Engineer: One tyrosine stands out on this target: it sits on a helix, and both of the binder's first two CDR loops reach it. The target is a helix-turn-helix protein from Sphingobacterium, possibly just one domain of it. The binder is a nanobody. Here are the sequences, numbered sequentially along each chain rather than by an antibody scheme.

Target: MEENQSCRCLGQPSESKGCQHHCWFVFLESLKKEILDCKTEIKDLICRKIPDPPVVLVNSKEVCEYAAIAPKTLYRCEKKNMISYHSRTSKGKLYRYEDMVKLKKIYHNLPD

Starting nanobody: EVQLVESGGGLVQAGGSLRLSCVASGITIRRHLMAWYRQPPGNERDWVATITMFRTQYADSVKGRFTVSRDNAKNTLYLQMNSLEPEDTATYYCWDENNNIWGQGTLVTVSS

Structure prediction before any mutation:
Amino acid sequence: MEENQSCRCLGQPSESKGCQHHCWFVFLESLKKEILDCKTEIKDLICRKIPDPPVVLVNSKEVCEYAAIAPKTLYRCEKKNMISYHSRTSKGKLYRYEDMVKLKKIYHNLPD
Amino acid sequence: EVQLVESGGGLVQAGGSLRLSCVASGITIRRHLMAWYRQPPGNERDWVATITMFRTQYADSVKGRFTVSRDNAKNTLYLQMNSLEPEDTATYYCWDENNNIWGQGTLVTVSS
């Protein structure tokens, strides 16, 4: 006899069908949570082994050179929401390198 | 099949020099953000150097000793390592940010 195999519904052993189904529900929800926790732990381990690269920023002149566009074209692209600057300094706007790459592909209709 | 293959690792005495190579196939790296990382034994992967078509960047621990470069005709990324120290011992990886692709790594061991 495995009395503690059944769930402990308020400290009373129960063989009612409703209590047994509740214990299976609680068990399945616990197992689901353990699977999700395991997934999160695996993602954390992967992230620790491959740290984020330093952010690479480029100025407006570099964006224009890379994408082969004029400064007025960059301004128009910003107004059209084709690119947004990352930050602004006293020396001008700075853009993420990856956004510059994306802009070149979009503006020249190039494949990835 | 896009691939990065590192080579040039080995055993070298402290104060020595070594040049690592990373040959890219299936992609052209000329305009890409490319980086070198290293993973010391039992530790996490650390950023070493980055090269774009505009500039290079280096971790403080390697500035003045390491030089990243690119040969576009050979589609190859290089890391010239001078004045090597035992703490430079690690597996070195190249990385293509544009495609988020890593090489297999090459082991560098610096002995006293």
């Amino acid at each position: 006899m495995e009395e503690n195999q059944s769930c402990r519904c308020l400290g009373q052993p129960s063989e009612s069908k409703g209590c047994q189904h509740h214990c299976w529900f609680v068990f399945l929800e616990s197992l689901k949570k353990e699977i999700l926790d395991c997934k999160t732990e695996i993602k954390d381990l992967i992230c620790r082994k491959i740290p984020d690269p330093p952010v690479v920023l480029v100025n407006s002149k570099e964006v224009c050179e890379y994408a082969a566009i004029a400064p007025k074209t960059l301004y128009r692209c910003e107004k059209k929401n084709m690119i947004s600057y990352h930050s602004r300094t006293s020396k001008g706007k700075l853009y993420r390198y990856e956004d510059m790459v994306k802009l070149k592909k979009i503006y020249h209709n190039l494949p990835d | 099949e896009v691939q990065l293959v590192e080579s040039g690792g080995g055993l070298v005495q402290a104060g020595g020099s070594l040049r690592l190579s990373c040959v890219a196939s299936g992609i052209t790296i000329r305009r890409h953000l490319m980086a070198w990382y290293r993973q010391p034994p039992g530790n996490e992967r650390d950023w070493v150097a980055t090269i774009t078509m505009f500039r290079t960047q280096y971790a403080d621990s390697v500035k003045g000793r390491f030089t990243v470069s690119r040969d576009n005709a050979k589609n190859t990324l290089y890391l010239q390592m001078n004045s090597l120290e035992p703490e430079d011992t690690a597996t070195y990886y190249c990385w293509d940010e544009n495609n988020n692709i890593w090489g297999q790594g090459t082991l560098v061991t610096v002995s006293s």

Analyst: That tyrosine is the target's Tyr97. Nearby lie the target's Tyr66, Glu62 and Met100 on helices, and a loop running from Pro51 to Val58. Both the structures and the verdicts here are computed: they give a prediction model's view of the interface, not a laboratory result.

Engineer: The first trial is p.Arg55Tyr, in CDR2. Arg55's side chain hydrogen-bonds to the backbone of target Leu57 and forms a salt bridge with target Glu62. Will the target be bound less tightly after the mutation?

Analyst: Yes, less tightly, by the prediction, so Arg55 stays. The model places Tyr55 without confidence. Tyrosine has no positive charge to offer Glu62, which probably explains the loss.

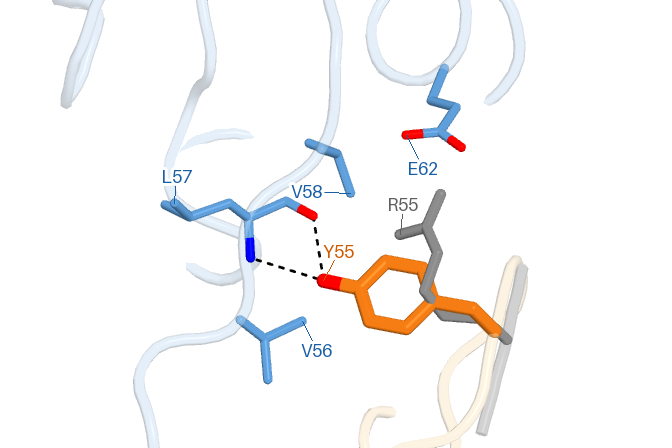
p.Arg55Tyr in CDR2, with the old side chain gray, the new one orange and target residues Val56, Leu57, Val58 and Glu62 blue. Only one of the repeated predictions is pictured each time, with dashes for its possible hydrogen bonds; the discussion ignores those that don't recur across predictions.

Engineer: Next is p.Leu33Phe, in CDR1. Leu33 packs against target Val56 and Tyr97, and its backbone hydrogen-bonds to Tyr97. Is the variant a stronger binder?

Analyst: No, it's predicted to be a weaker one, and Leu33 is kept. Phe33 shows the same contacts, so they don't explain the drop. The ring's extra size may fit poorly, but that is a guess.

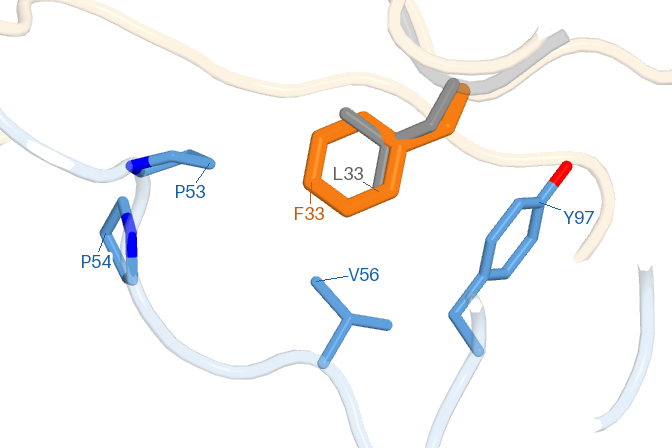
p.Leu33Phe in CDR1, with target residues Pro53, Pro54, Val56 and Tyr97.

Engineer: Now p.Arg31Asp, also in CDR1. Arg31 packs against target Tyr66, hydrogen-bonds to Tyr97 through its backbone, and sits near target Lys104, a like charge. Is this mutation likely to strengthen binding?

Analyst: Probably neutral, according to the prediction, so the working design is unchanged. Asp31 keeps both tyrosine contacts and gains a salt bridge with Lys104. Opposite charges should attract, yet no net benefit appears.

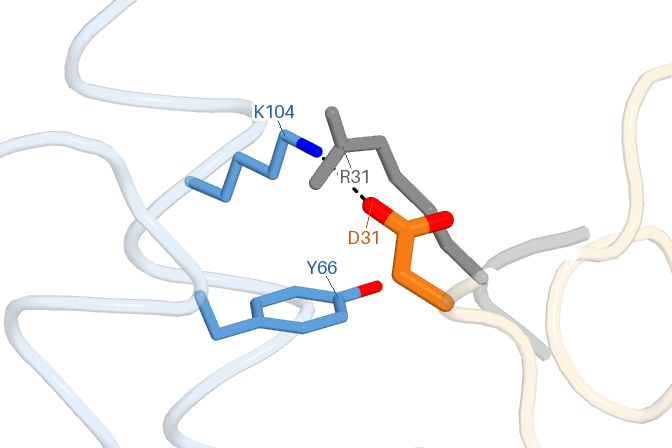
p.Arg31Asp in CDR1, with target residues Tyr66 and Lys104.

Engineer: The next trial is p.Glu97Gln, in CDR3. Glu97 sits close to target Glu98, so two negative charges face each other. Is the variant an improvement over the working design?

Analyst: Yes, a predicted improvement, and Gln97 is carried forward. It makes only slight contact with target Tyr97 and Glu98, and the binder's Phe54 loses its packing on Tyr66. The likely gain is relief from charge repulsion.

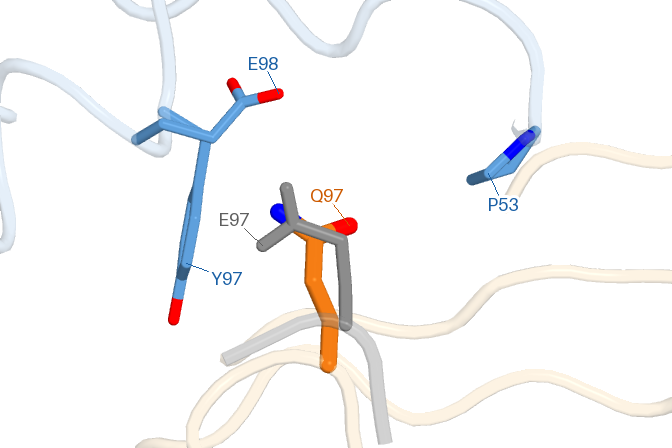
p.Glu97Gln in CDR3, with target residues Pro53, Tyr97 and Glu98.

Engineer: With Gln97 in place, the mutation is p.Phe54Ser, in CDR2. Phe54 packs against target Val58, Glu62 and Met100. Does binding survive intact?

Analyst: No, it is expected to weaken, so Phe54 remains. Ser54 holds no steady contact with the target. Met53 shifts from Tyr66 to Glu62 and Met100, and Arg31 gains a hydrogen bond to the backbone of Glu65, but these don't appear to compensate. Serine is probably too small and polar to replace the ring.

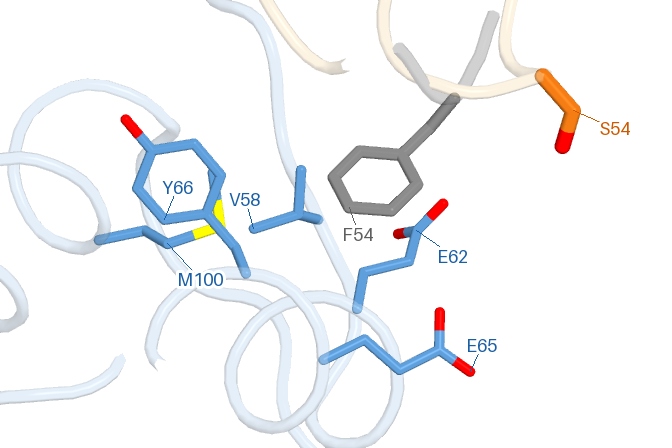
p.Phe54Ser in CDR2, with target residues Val58, Glu62, Glu65, Tyr66 and Met100.

Engineer: Back to CDR1 for p.Arg31Gly. Arg31 now packs on target Tyr66 and bonds to its backbone, while its own backbone bonds to Tyr97. Lys104 is still close by. Is this bad news for binding?

Analyst: Neither good nor bad, by the prediction; the working design stands. Gly31 keeps only the backbone hydrogen bond to Tyr97. Leu33 loses its own, while Met53 gains one there, Phe54 packs on Tyr97 and Asn98 on Val101. The side chain at 31 seems to matter little.

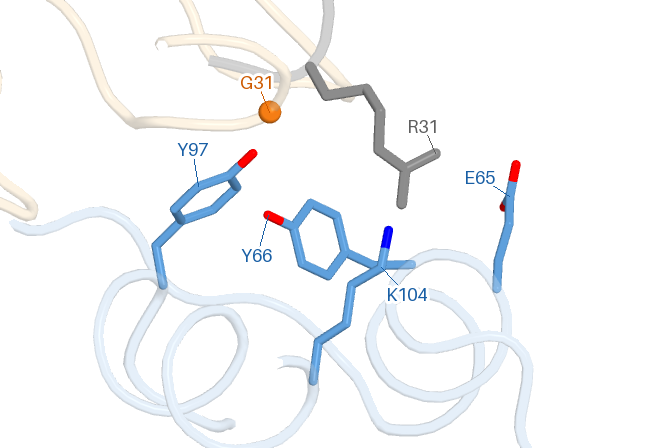
p.Arg31Gly in CDR1, with target residues Glu65, Tyr66, Tyr97 and Lys104.

Engineer: Its neighbor is next: p.His32Asn. His32 makes only marginal contact with target Tyr97. Will the target be bound less tightly?

Analyst: No, more tightly, the prediction says, and Asn32 joins the working design. Its contact with Tyr97 is just as marginal as before, so the contacts offer no explanation.

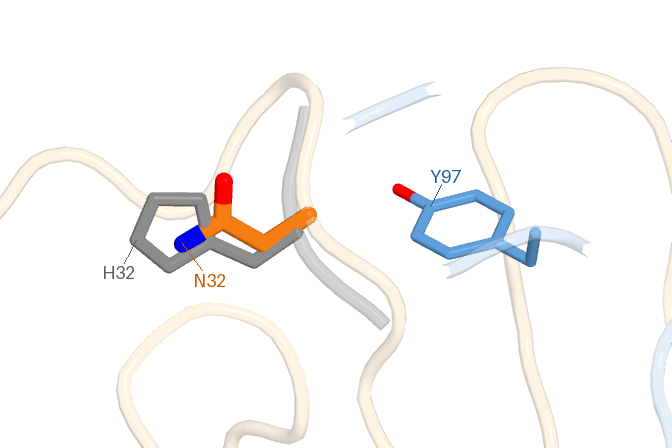
p.His32Asn in CDR1, with target residue Tyr97.

Engineer: Now p.Leu33Tyr. Leu33 still packs on target Val56 and Tyr97, with its backbone bonded to Tyr97. Is the variant a stronger binder?

Analyst: No, it's predicted to be a far weaker one, and Leu33 stays. Tyr33 actually adds contacts: packing on Pro53 and a side-chain hydrogen bond to the backbone of Pro54. Elsewhere, Thr52 gains packing on Val56, but Tyr37 loses Pro53 and Met53 loses Tyr66. The larger, polar side chain may disturb its surroundings.

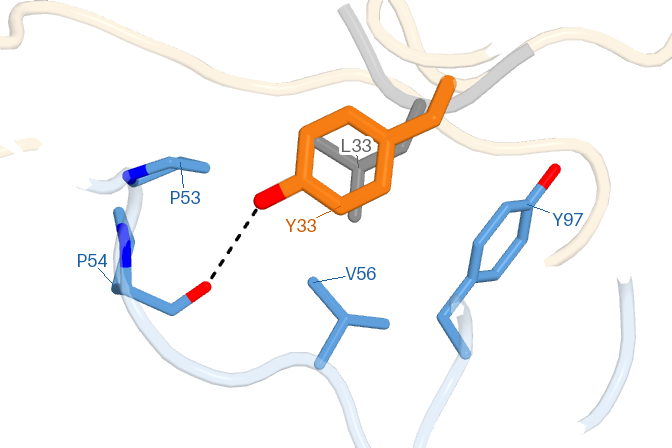
p.Leu33Tyr in CDR1, with target residues Pro53, Pro54, Val56 and Tyr97.

Engineer: Turning to CDR2, the mutation is p.Met53Val. Met53 packs against target Tyr66. Is it likely to strengthen binding?

Analyst: No, it probably weakens it, so Met53 is retained. Val53 still packs on Tyr66, and Phe54 now does too, but Leu33 loses its backbone hydrogen bond to Tyr97. Valine's shorter side chain may simply fill less space.

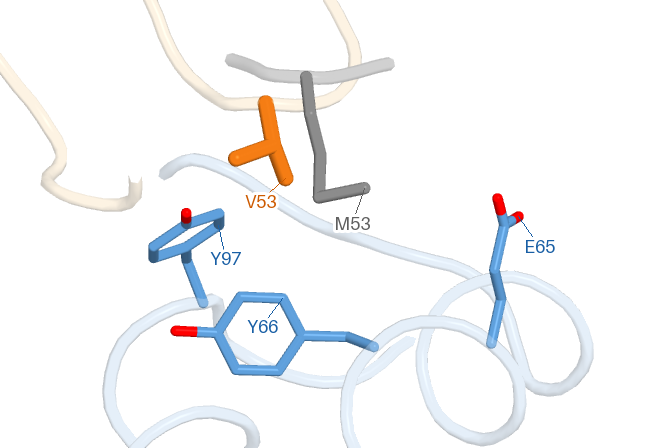
p.Met53Val in CDR2, with target residues Glu65, Tyr66 and Tyr97.

Engineer: The same position goes the other way in size: p.Met53Trp, again replacing a side chain that packs on target Tyr66. Is the variant an improvement over the working design?

Analyst: No, the prediction makes it a large step backward, and Met53 stays. Trp53 packs on target Glu65 instead of Tyr66. Arg31 loses its bond to the Tyr66 backbone, and Tyr37 its packing on Pro53. Tryptophan is probably too bulky here.

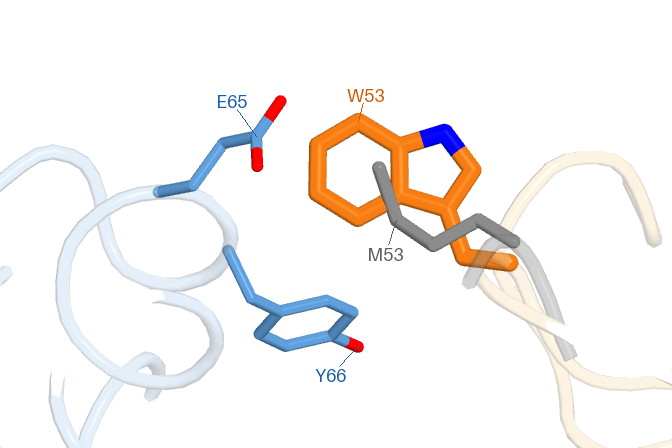
p.Met53Trp in CDR2, with target residues Glu65 and Tyr66.

Engineer: Position 55 returns with p.Arg55Asn. Arg55 still bonds to the backbone of target Leu57 and pairs with Glu62. Does binding survive intact?

Analyst: No, it is predicted to weaken, so Arg55 is kept. Asn55 only grazes target Val56 and Leu57. Phe54 gains packing on Tyr66, while Arg45 loses Ile50. Asparagine is polar but shorter and uncharged, so the salt bridge goes, as it must with tyrosine.

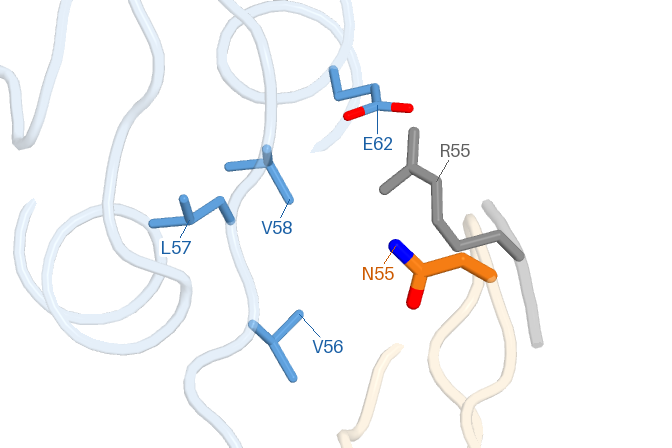
p.Arg55Asn in CDR2, with target residues Val56, Leu57, Val58 and Glu62.

Engineer: Next, p.Phe54Glu. Phe54 packs on target Val58, Glu62 and Met100. Is this bad news for binding?

Analyst: Yes, very bad news by the prediction, and Phe54 remains. Glu54 has no confidently placed position. A negative charge suits neither the hydrophobic Val58 and Met100 nor the acidic Glu62, which is the likely reason.

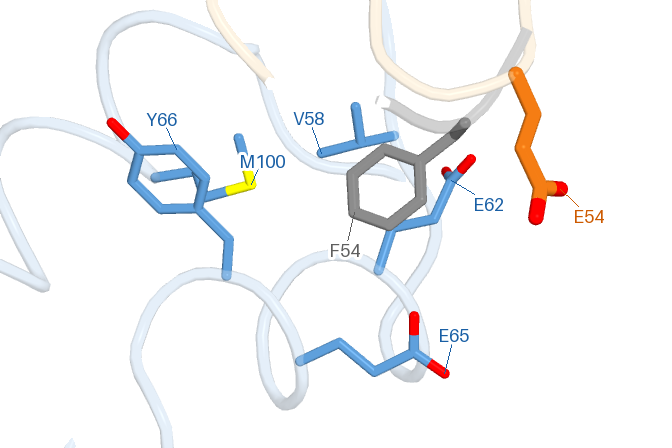
p.Phe54Glu in CDR2, with target residues Val58, Glu62, Glu65, Tyr66 and Met100.

Engineer: In CDR3, the trial is p.Asn98Trp. Asn98's side chain hydrogen-bonds to target Tyr66. Will the target be bound less tightly?

Analyst: Yes, less tightly, as modelled, so Asn98 stays. Trp98 packs on target Val101 instead. Tyr37 moves from Pro53 to Ile50, Trp47 gains Pro53 and Thr52 gains Val56, but Leu33 loses its backbone bond to Tyr97. Swapping a small polar group for a large, mostly hydrophobic one seems a poor trade.

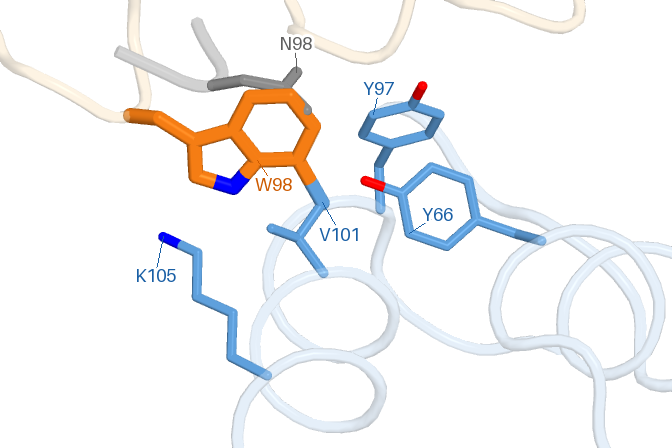
p.Asn98Trp in CDR3, with target residues Tyr66, Tyr97, Val101 and Lys105.

Engineer: Now p.Gln57Met, at the far end of CDR2. Gln57 has only light contact with target Val55 and Val56. Is the variant a stronger binder?

Analyst: Yes, stronger by the prediction, and Met57 is carried forward. It packs on Val56. Some contacts disappear: Arg31 to the Tyr66 backbone, Tyr37 to Pro53 and Arg45 to Ile50. A hydrophobic side chain beside a valine is the likely benefit.

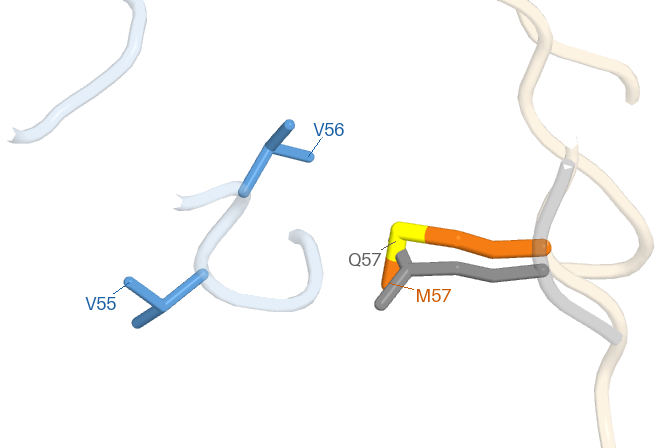
p.Gln57Met in CDR2, with target residues Val55 and Val56.

Engineer: With Met57 in place, the mutation is p.Phe54Arg. Phe54 packs on target Val58, Glu62, Tyr66 and Met100. Is it likely to strengthen binding?

Analyst: No, it probably weakens it greatly, so Phe54 stays. Arg54 isn't confidently placed. Even a positive charge, which could in principle attract Glu62, doesn't appear to make up for the lost hydrophobic ring.

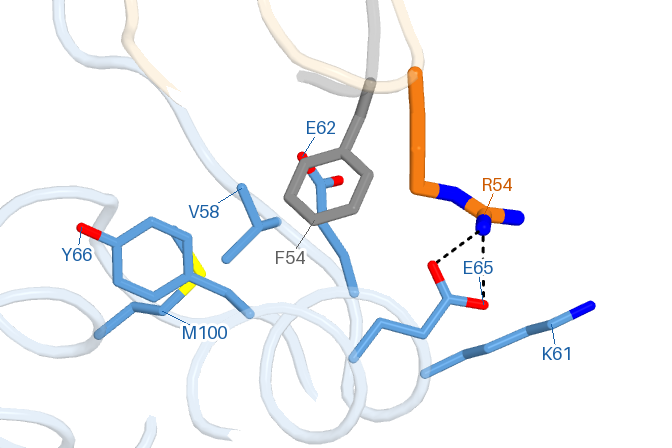
p.Phe54Arg in CDR2, with target residues Val58, Lys61, Glu62, Glu65, Tyr66 and Met100.

Engineer: Then p.Leu33Val. Leu33 packs on target Val56 and Tyr97 and has its backbone bond to Tyr97. Is the variant an improvement over the working design?

Analyst: No, it's a large step backward in the prediction, and Leu33 holds. Val33 packs only on Tyr97; the Val56 contact and the backbone bond are gone. Thr52 also loses Tyr97 and Asn98 loses Tyr66, though Arg31 regains the Tyr66 backbone. Valine is probably too short to reach both neighbors.

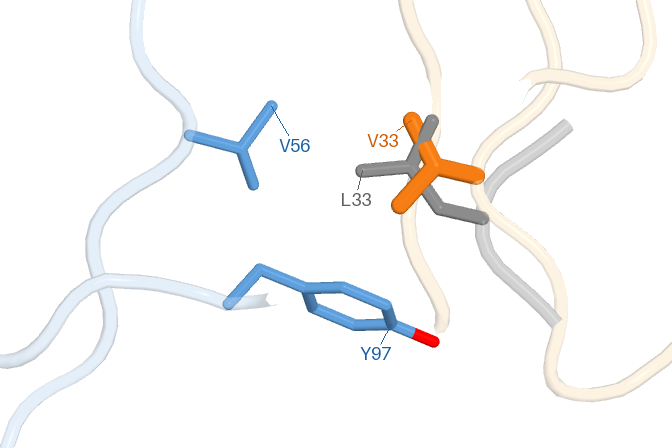
p.Leu33Val in CDR1, with target residues Val56 and Tyr97.

Engineer: Position 31 again, with p.Arg31Ser. Arg31 has its backbone bond to target Tyr97 and still sits near the like-charged Lys104. Does binding survive intact?

Analyst: Yes, intact, by the prediction, but with no gain, so Arg31 stays. Ser31 keeps the backbone bond and removes the like charge. As with aspartate and glycine, the backbone contact persists whatever the side chain.

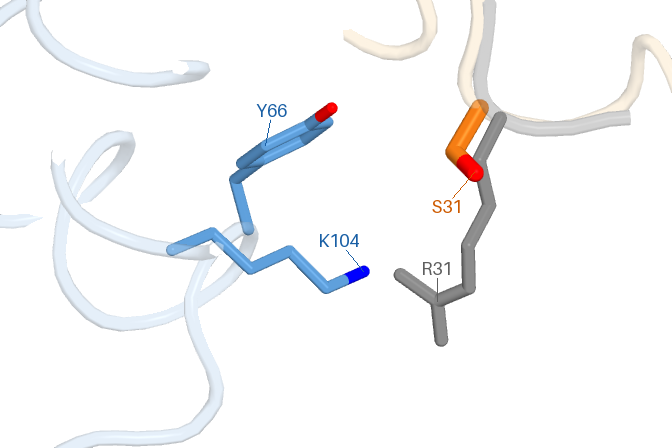
p.Arg31Ser in CDR1, with target residues Tyr66 and Lys104.

Engineer: And p.Asn98Trp once more, now alongside Met57. Asn98 currently hydrogen-bonds to both target Tyr66 and Tyr97. Is this bad news for binding?

Analyst: Yes, very bad news, the prediction says, and Asn98 stays. Trp98 packs on target Val101, Lys102 and Lys105. Arg31 gains Tyr66, Tyr37 the Pro51 backbone and Arg45 Ile50, but Leu33 again loses its backbone bond. Asn98 has two hydrogen bonds to lose this time, which may be why the drop is larger.

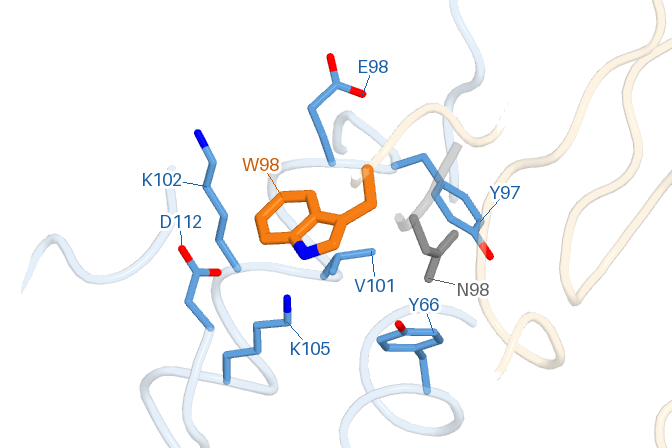
p.Asn98Trp in CDR3, with target residues Tyr66, Tyr97, Glu98, Val101, Lys102, Lys105 and Asp112.

Engineer: Which design comes out best overall?

Analyst: The one carrying p.Glu97Gln, p.His32Asn and p.Gln57Met. It is predicted to bind far better than the starting nanobody, with moderate confidence in its interface.

Best design: EVQLVESGGGLVQAGGSLRLSCVASGITIRRNLMAWYRQPPGNERDWVATITMFRTMYADSVKGRFTVSRDNAKNTLYLQMNSLEPEDTATYYCWDQNNNIWGQGTLVTVSS

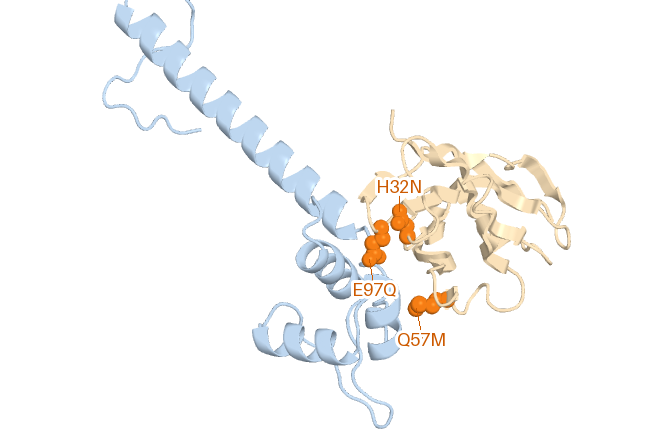
The whole final complex, with the target pale blue, the binder pale orange and the side chains that differ from the start shown as orange spheres.

Engineer: So what does this target want from a binder?

Analyst: The predictions favor a hydrophobic core with a few well-placed polar contacts. At 54, keep phenylalanine against Val58, Glu62 and Met100; serine, glutamate and arginine all lose out. At 33, keep leucine against Val56 and Tyr97; valine, phenylalanine and tyrosine all fall short, so both size and shape may count. At 53, methionine on Tyr66 beats both valine and tryptophan.

Engineer: And the polar positions?

Analyst: At 55, arginine is favored for Glu62 and the Leu57 backbone; neither tyrosine nor asparagine replaces it. At 98, a small hydrogen-bonding asparagine suits Tyr66 and Tyr97, while tryptophan is disfavored both times. At 97, avoid a negative charge near Glu98. At 57, a hydrophobic side chain suits Val56. Asparagine at 32 is favored for reasons the contacts don't reveal. Position 31 tolerates arginine, aspartate, glycine and serine alike, so it is a poor place to look for gains but a possible place to adjust other properties.